A nanobody against the RelE toxin, substitution by substitution

A tyrosine stands out from a helix of the target, the addiction module toxin RelE from the Bacteroidota/Chlorobiota group. The starting nanobody, a single antibody domain of 124 residues, surrounds it with its framework and two of its binding loops, CDR2 and CDR3.

The target sequence: MGHGRKPLYFHPSCEKDYKALSDDVQADAGYNLDLVQQGKAPEVSFGPLHSLGSGVMELRLDEDTDTYRVVYVAKFSEAVFVLDAFKKKSPTGSRFPKNITERIRQRYEQARRMNEQLSK

The starting nanobody: QVQLQESGGGLVQAGDSLRLSCAASGRTDSINYMGWFRQAPGKEREFVAGISWSGGSTHYADFVKGRFTISRDNVKNTVYLQMNSLKPEDTAVYYCAAATLLFISLSGEGFDYWGQGTQVTVSS

Predicted complex (target, then binder):
């Protein structure tokens, strides 16, 4: 038993995008985010997105020929924050569009500030 | 509004197999995810396996991977847990649970409906 399970917060602008994912993708993401809340590694493909913020991670989810990303940060002391969820337009490309990277950076800073306030 | 009925529990020997069933009735169109949990005496309830209602996604706790298989019969609204290579440490009451949301918690939070439980006892 760890030191408890961290709560999970969705950035307010992210929840709609997460719910627009298919039921199976949401179930896979939800299961893996629960592992992350416990301090465990995801069971799906995942990796860091260092350029978007310290500790920013992505889950890589596939359904049929489509590829999806759920972007989160779990390194903060008070909670796991989900920053973005989207279908990747180019499943073979490694870069995200600038509009997506810019919004993730902004949401990361908002989550970092919220975590700082929660830790007071 | 959703009723879950479990069956298939019993007393078996180590190495044996059992198949648990969980039949869902009532407002089953509201179900998005089905799970199996277990609780041994003096221990916390723990997640065993889960399946999305569509059947496209399955999940397993580490302690049962490779031995247990969850599946769904869409026609009968029934979820099965095939338990192979049973060990004495698998002895527990097994509970079926259903969630109407796709945000799940492996502690059982977010599961709205629960079965009565079925005892599985594995003797050495």
């Amino acid at each position: 038993m760890g030191h408890g399970r961290k709560p999970l917060y969705f950035h307010p602008s992210c929840e709609k995008d997460y719910k627009a994912l298919s039921d199976d993708v949401q179930a896979d993401a939800g299961y893996n985010l629960d592992l992350v809340q416990q301090g465990k590694a995801p069971e799906v493909s995942f990796g860091p997105l260092h350029s978007l913020g310290s500790g920013v991670m992505e889950l890589r989810l596939d359904e049929d020929t489509d590829t999806y990303r759920v972007v989160y940060v779990a390194k903060f002391s008070e909670a796991v924050f989900v920053l973005d969820a989207f279908k990747k337009k180019s499943p073979t490309g490694s870069r995200f569009p600038k509009n997506i990277t810019e919004r993730i950076r902004q949401r990361y800073e908002q989550a970092r500030r919220m975590n700082e306030q929660l830790s007071k | 509004q959703v009723q879950l009925q479990e069956s298939g529990g019993g007393l078996v020997q180590a190495g044996d197999s059992l198949r648990l069933s969980c039949a869902a009735s009532g407002r089953t169109d509201s179900i998005n995810y089905m799970g199996w949990f277990r609780q041994a005496p003096g221990k916390e309830r723990e997640f065993v396996a889960g399946i999305s209602w569509s059947g496209g996604s399955t999940h397993y706790a580490d302690f049962v991977k490779g031995r247990f298989t969850i599946s769904r019969d869409n026609v009968k609204n029934t979820v099965y847990l095939q338990m192979n290579s049973l060990k004495p440490e698998d002895t527990a009451v097994y509970y079926c649970a259903a969630a109407t949301l796709l945000f799940i918690s492996l502690s059982g939070e977010g599961f709205d409906y629960w079965g009565q439980g079925t005892q599985v006892t594995v003797s050495s």

Numbering runs sequentially along each chain and follows no antibody scheme. The tyrosine is target Y31, and its helix also presents the acidic D23, D24, D28 and D34, along with the small A27 and G30. Every structure here is modelled, and every effect on binding is a computed judgment of that model, with nothing measured. Each design modifies the running best, which begins as the starting nanobody, and substitutions are always in the binder.

The first design makes I104→L in CDR3, where the isoleucine rests against target Y31. Computed binding goes up, and this becomes the running best. The leucine lies against target G30 instead. Glycine leaves an open patch on a helix, and moving the side chain's branch one carbon outward may suit that surface better.

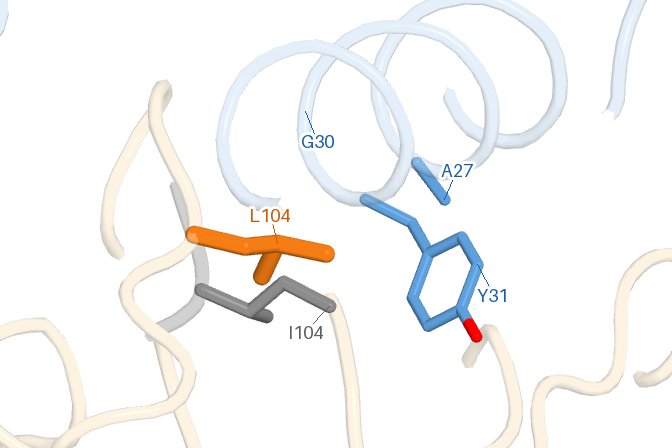
I104→L beside target A27, G30 and Y31, with the old side chain in gray, the new one in orange and target residues in blue. Dashes in these pictures mark polar contacts in a single prediction; the text counts only contacts that most of the models share.

L102→E replaces a CDR3 leucine that leans on target Q26. The predicted effect is strongly negative, and the leucine stays. The model cannot place this variant reliably, so there are no new contacts to read. A plausible cause is that glutamate trades a nonpolar surface for a negative charge near target D23.

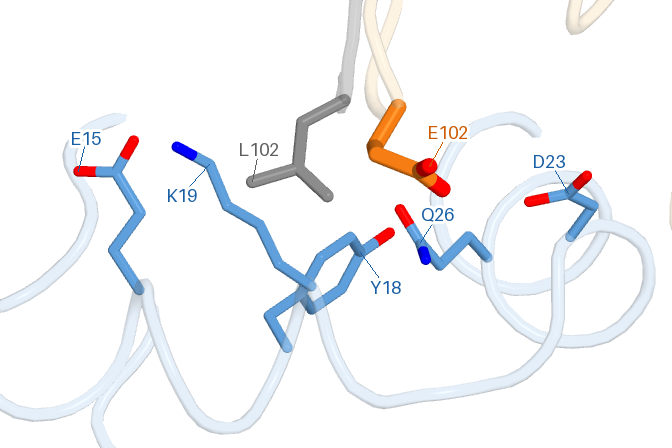
L102→E laid onto the earlier design's pose, with target E15, Y18, K19, D23 and Q26.

The next design pairs L102→I with F103→Y. The leucine touches target Q26, and the phenylalanine sits against target F10, E15 and Y18. Computed binding is about the same, so the running best stands. Isoleucine keeps the Q26 contact, while tyrosine holds on to F10 alone. Both positions seem to accept close chemical relatives, although opposing effects could be cancelling.

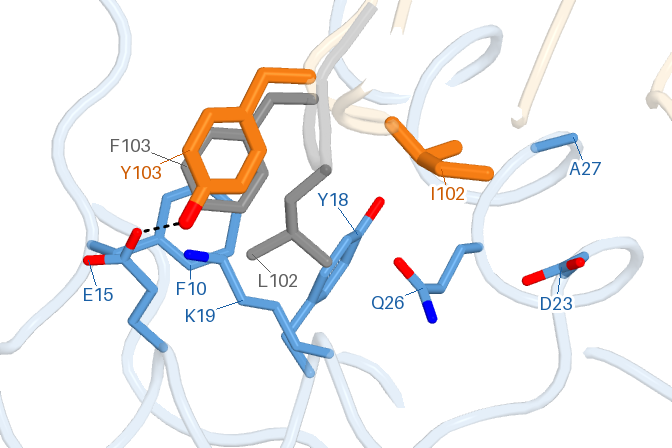
L102→I and F103→Y among target F10, E15, Y18, K19, D23, Q26 and A27.

Y33→F in CDR1 comes together with L104→E. The tyrosine covers target A27 and the leucine covers target G30. The pair is predicted to impair binding severely and is dropped. No dependable pose emerges. Another negative charge facing this acidic helix is a reasonable suspect, but the tyrosine's hydroxyl disappears too, and the two effects cannot be separated.

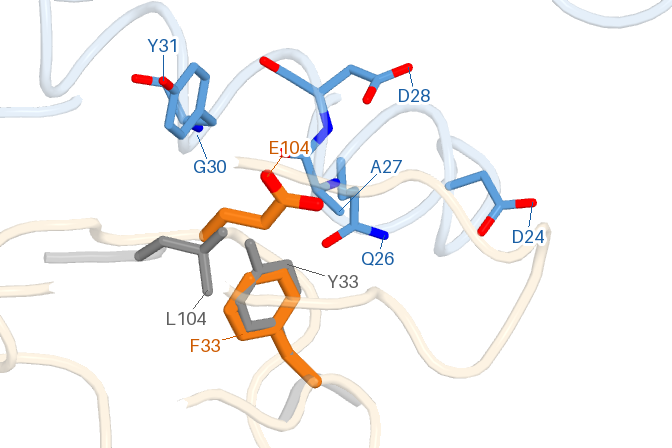
L104→E and Y33→F laid onto the earlier design's pose, with target D24, Q26, A27, D28, G30 and Y31.

S57→G removes a CDR2 serine that hydrogen bonds to target D28 and to the backbone of target D24. Computed binding goes down sharply, and the serine is kept. The variant's position on the target is uncertain. Glycine has no side chain to offer these partners, and its flexibility may also loosen the loop.

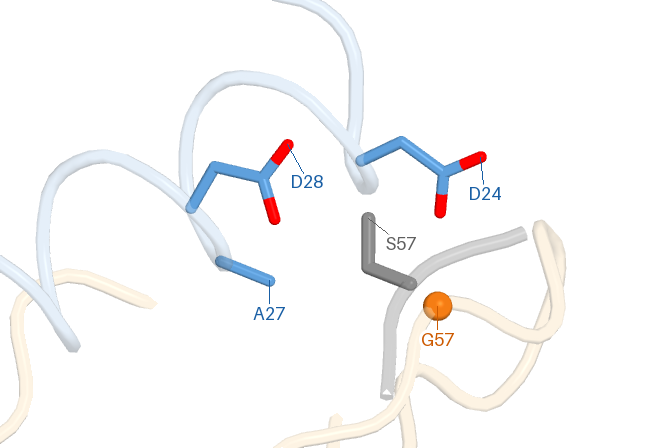
S57→G next to target D24, A27 and D28.

In CDR1, N32→K changes an asparagine that only grazes target D23. The predicted effect is strongly positive, and the lysine joins L104 in the running best. It lies along D23 and forms a salt bridge with it. Its extra length and positive charge probably turn a marginal contact into a well-matched one.

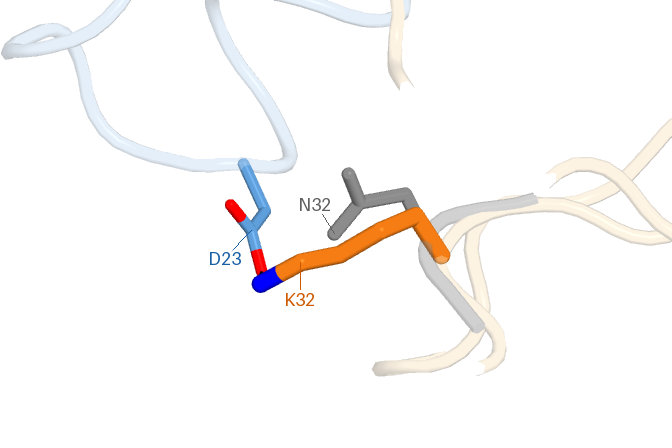
N32→K facing target D23.

H59→M alters a CDR2 histidine that nestles against target A27 and Y31 while hydrogen bonding to target D28. This is predicted to impair binding greatly, so it is not retained. The model settles on no trustworthy arrangement. Methionine can supply nonpolar surface, but it lacks both the flat ring and the hydrogen bond donor that likely let histidine serve these neighbors at once.

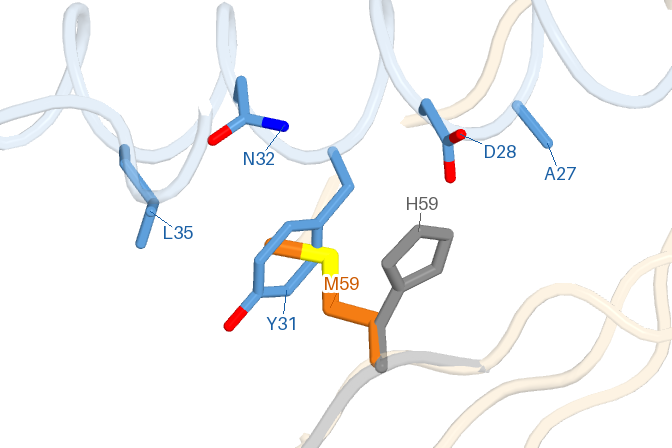
H59→M laid onto the earlier design's pose, with target A27, D28, Y31, N32 and L35.

With F103→M, the change falls on the ring that now touches target F10, E15, Y18 and K19. The predicted effect is roughly neutral, and phenylalanine remains. Methionine reaches F10, E15 and Y18 but not K19. Taken with the earlier tyrosine, this suggests that the patch accepts various large, mostly nonpolar side chains, aromatic or otherwise.

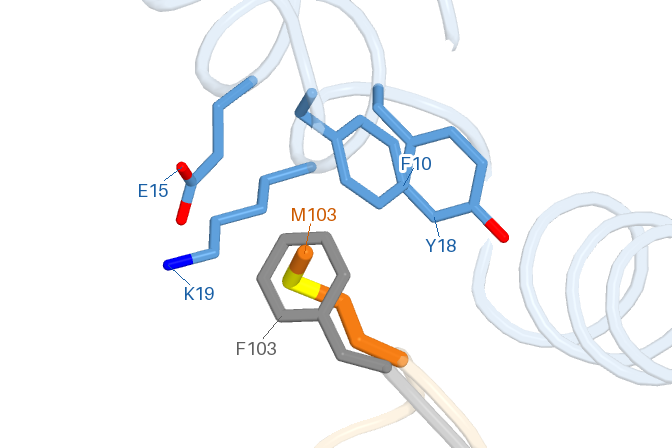
F103→M against target F10, E15, Y18 and K19.

L104→H and G110→N are made together in CDR3. In the running best, the leucine now just brushes target A27 and D34, and the glycine has no lasting contact with the target. Computed binding goes up, and both substitutions are carried forward. The histidine only skims target F10, Y18 and G30, and the asparagine makes no consistent contact.

The larger changes are next door. Binder S105 gives up a hydrogen bond to target R5, settles against target L33 and D34, and hydrogen bonds to target Q37. Binder L106 loses its contacts with D34, including a backbone hydrogen bond. The gain may come from this reseating of the loop, and neither substitution can be credited alone.

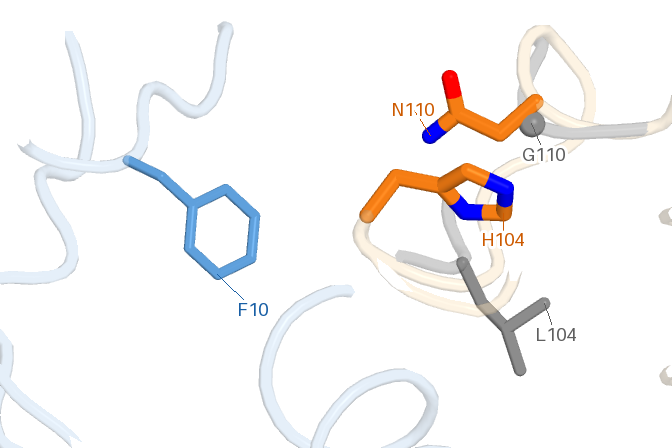
L104→H and G110→N near target F10, with the old binder laid onto the new pose.

S52→W and S54→G replace CDR2 serines that each hydrogen bond to target D24. The predicted effect is negative, and the design is set aside. Tryptophan spreads over target D23, D24 and A27, glycine loses touch with the target, and binder S57 shifts its hydrogen bond from the backbone of D24 to the side chain. The added surface apparently does not repay the lost hydroxyls.

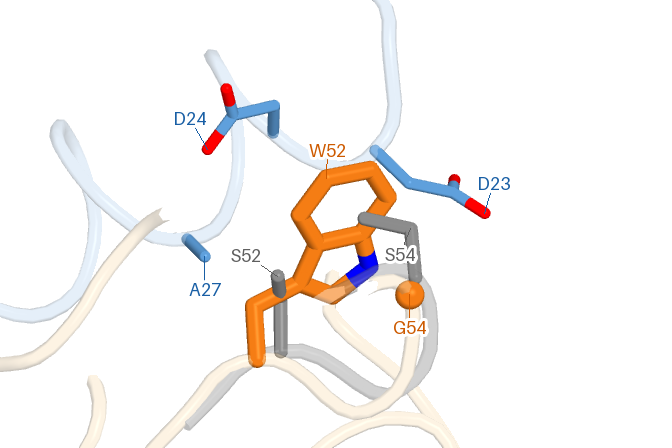
S52→W and S54→G beside target D23, D24 and A27.

S52→L changes only the first of those serines, again a hydrogen bond partner of target D24. Computed binding goes down, leaving the running best unchanged. Leucine presses against target D23 and D24, and binder S57 makes the same switch as before. Binder S54 also loses its bond to D24, and binder L102 loses contact with target A27. A bulky nonpolar group here seems to disturb the polar network around it.

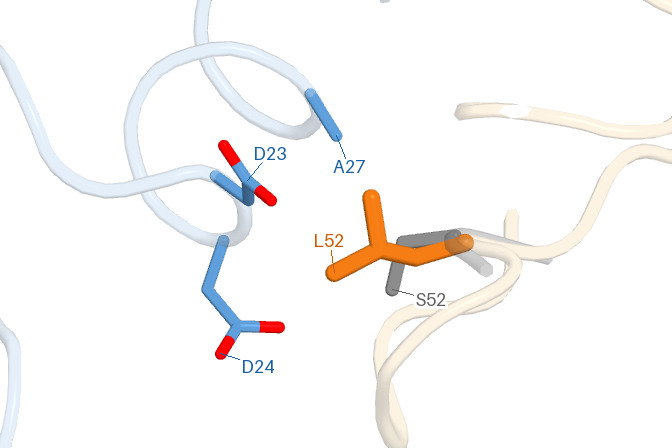
S52→L beside target D23, D24 and A27.

S105→V swaps out the CDR3 serine that sits against target L33 and D34 and hydrogen bonds to target Q37. It is predicted to impair binding by a wide margin and is discarded. Valine ends up against target Y31, and binder H104 moves to target L8 and Q37. Binder L106 shifts to D34, giving up target A27 and G30 along with its backbone hydrogen bond to G30. The small hydroxyl side chain probably helps hold the loop in its favored register.

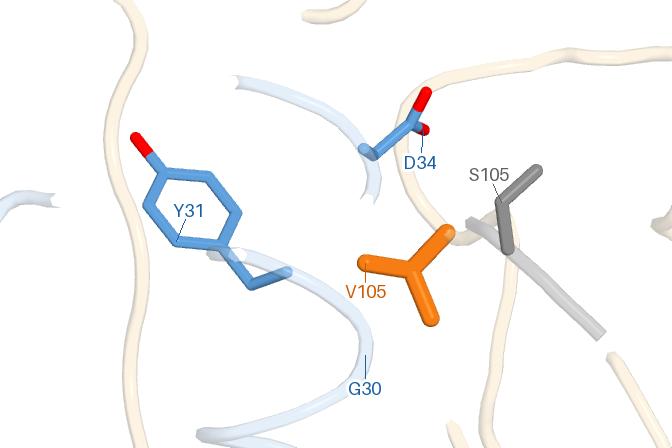
S105→V with target G30, Y31 and D34, the old binder laid onto the new pose.

Y33→P puts proline in place of the CDR1 ring that covers target A27. The predicted effect is large and negative, so tyrosine stays. No reliable complex is modelled. Proline removes the ring, constrains the backbone and lacks an amide hydrogen, so the cause could be a lost contact, a distorted loop or both.

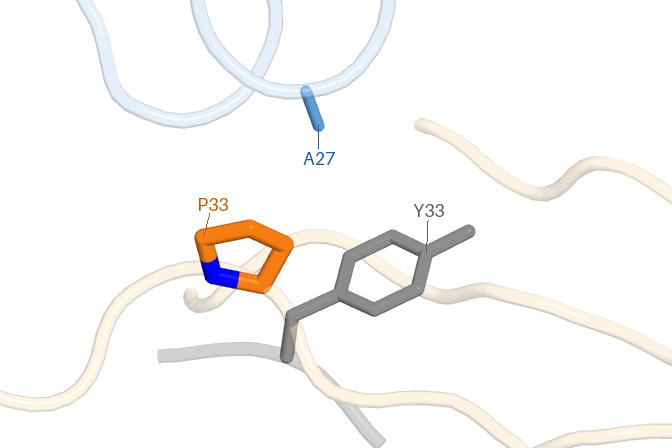
Y33→P near target A27.

Back in CDR2, S54→D accompanies S57→R. Binder S54 hydrogen bonds to target D24, while S57 touches D24 and bonds to its backbone and to target D28. Computed binding is essentially unchanged, and neither substitution is adopted. Arginine lies against D24 and D28, forms a salt bridge with D28 and hydrogen bonds to the backbone of target D62. The new aspartate sits close to the like charge of target D23. An attraction may be offsetting a repulsion, though neither substitution is tested alone.

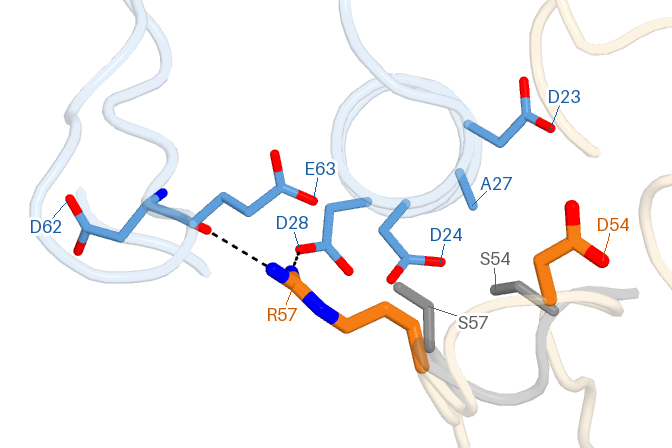
S57→R and S54→D with target D23, D24, A27, D28, D62 and E63.

L106→H changes a CDR3 leucine that lies across target A27, G30 and Y31, with a hydrogen bond between its backbone and that of G30. This is predicted to impair binding, and the leucine is kept. Histidine touches target Y31 and D34 instead, while binder S105 loses target L33 and Q37. The polar ring may fit the shallow patch at A27 and G30 poorly, drawing its neighbor out of place.

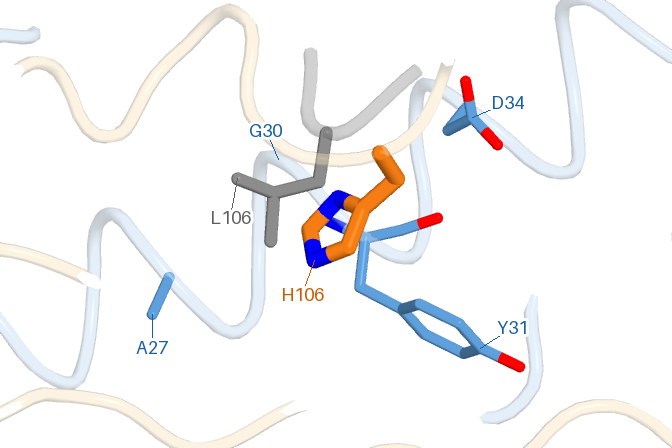
L106→H against target A27, G30, Y31 and D34.

D29→F in CDR1 is combined with L106→M. The aspartate makes no regular contact with the target, and the leucine occupies the patch at target A27, G30 and Y31. Computed binding goes down, and the pair is left behind. Phenylalanine finds no steady partner either. Methionine touches Y31 and target D34, its backbone bonding to D34, and binder S105 again loses target L33 and Q37. The resemblance to the histidine design suggests that leucine's shape matters beyond its hydrophobicity, although D29→F may contribute.

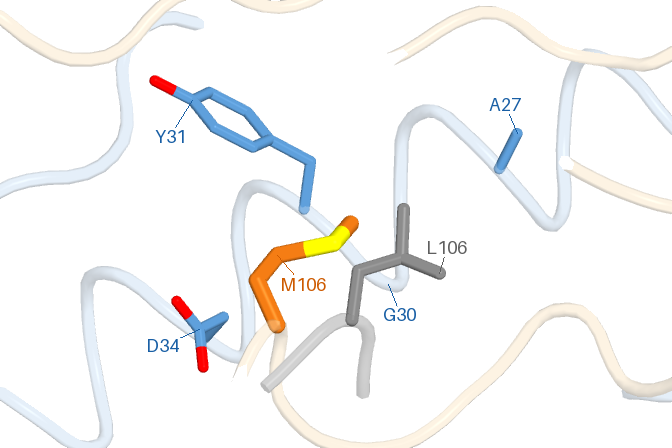
L106→M against target A27, G30, Y31 and D34.

S52→D places a carboxylate where the serine hydrogen bonds to target D24. The predicted effect is heavily negative, and the serine is retained. The nanobody adopts a different pose, with the new aspartate hydrogen bonding to target Q110, outside the original site. Repulsion from D24 likely makes the earlier arrangement unfavorable.

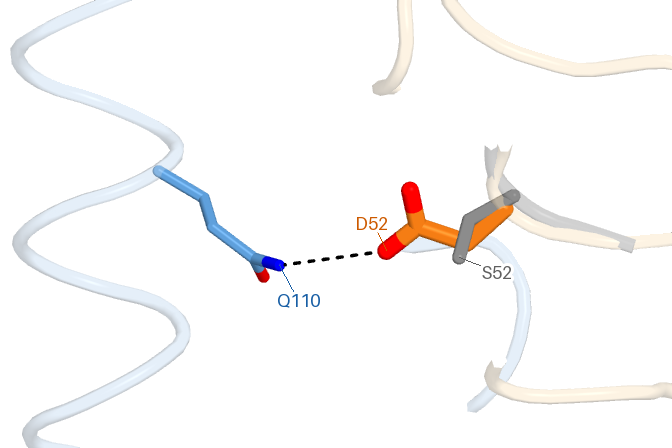
S52→D with target Q110, the old binder laid onto the new pose.

The best design overall carries N32→K, I104→H (by way of leucine) and G110→N. Its computed binding is far above that of the starting nanobody, and its interface is modelled with confidence.

Its sequence: QVQLQESGGGLVQAGDSLRLSCAASGRTDSIKYMGWFRQAPGKEREFVAGISWSGGSTHYADFVKGRFTISRDNVKNTVYLQMNSLKPEDTAVYYCAAATLLFHSLSGENFDYWGQGTQVTVSS

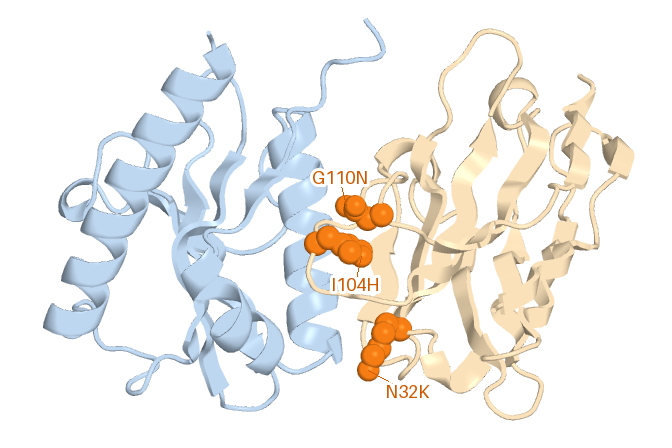
The whole final complex, with the target in pale blue, the binder in pale orange and the side chains that differ from the start as orange spheres.

The predictions favor a binder that meets the target's acidic helix with positive charge and hydrogen bond donors. Lysine at binder position 32 pairs with target D23, a small serine at 52 serves target D24, and S57 and H59 engage target D28. Binder S54 adds a bond to D24, though its own worth is never isolated. Arginine at 57 is tolerated, at least alongside aspartate at 54.

Along the rest of the helix, the predictions favor close fit. Binder Y33 covers target A27, and binder F47, H59, Y60 and L106 gather around target Y31. Leucine is preferred at 106, over target A27 and G30, and serine at 105, reaching target Q37. There appears to be more freedom at 102, which takes leucine or isoleucine, and at 103, which takes a large, mostly nonpolar side chain near target F10. Position 104 does well with leucine, or with histidine when N110 is present.

The changes to avoid, by these predictions, are acidic residues at 52 and 102 and possibly 104, bulk at 52, proline at 33, and substitutions that strip the hydrogen bonding side chain from 57, 59 or 105.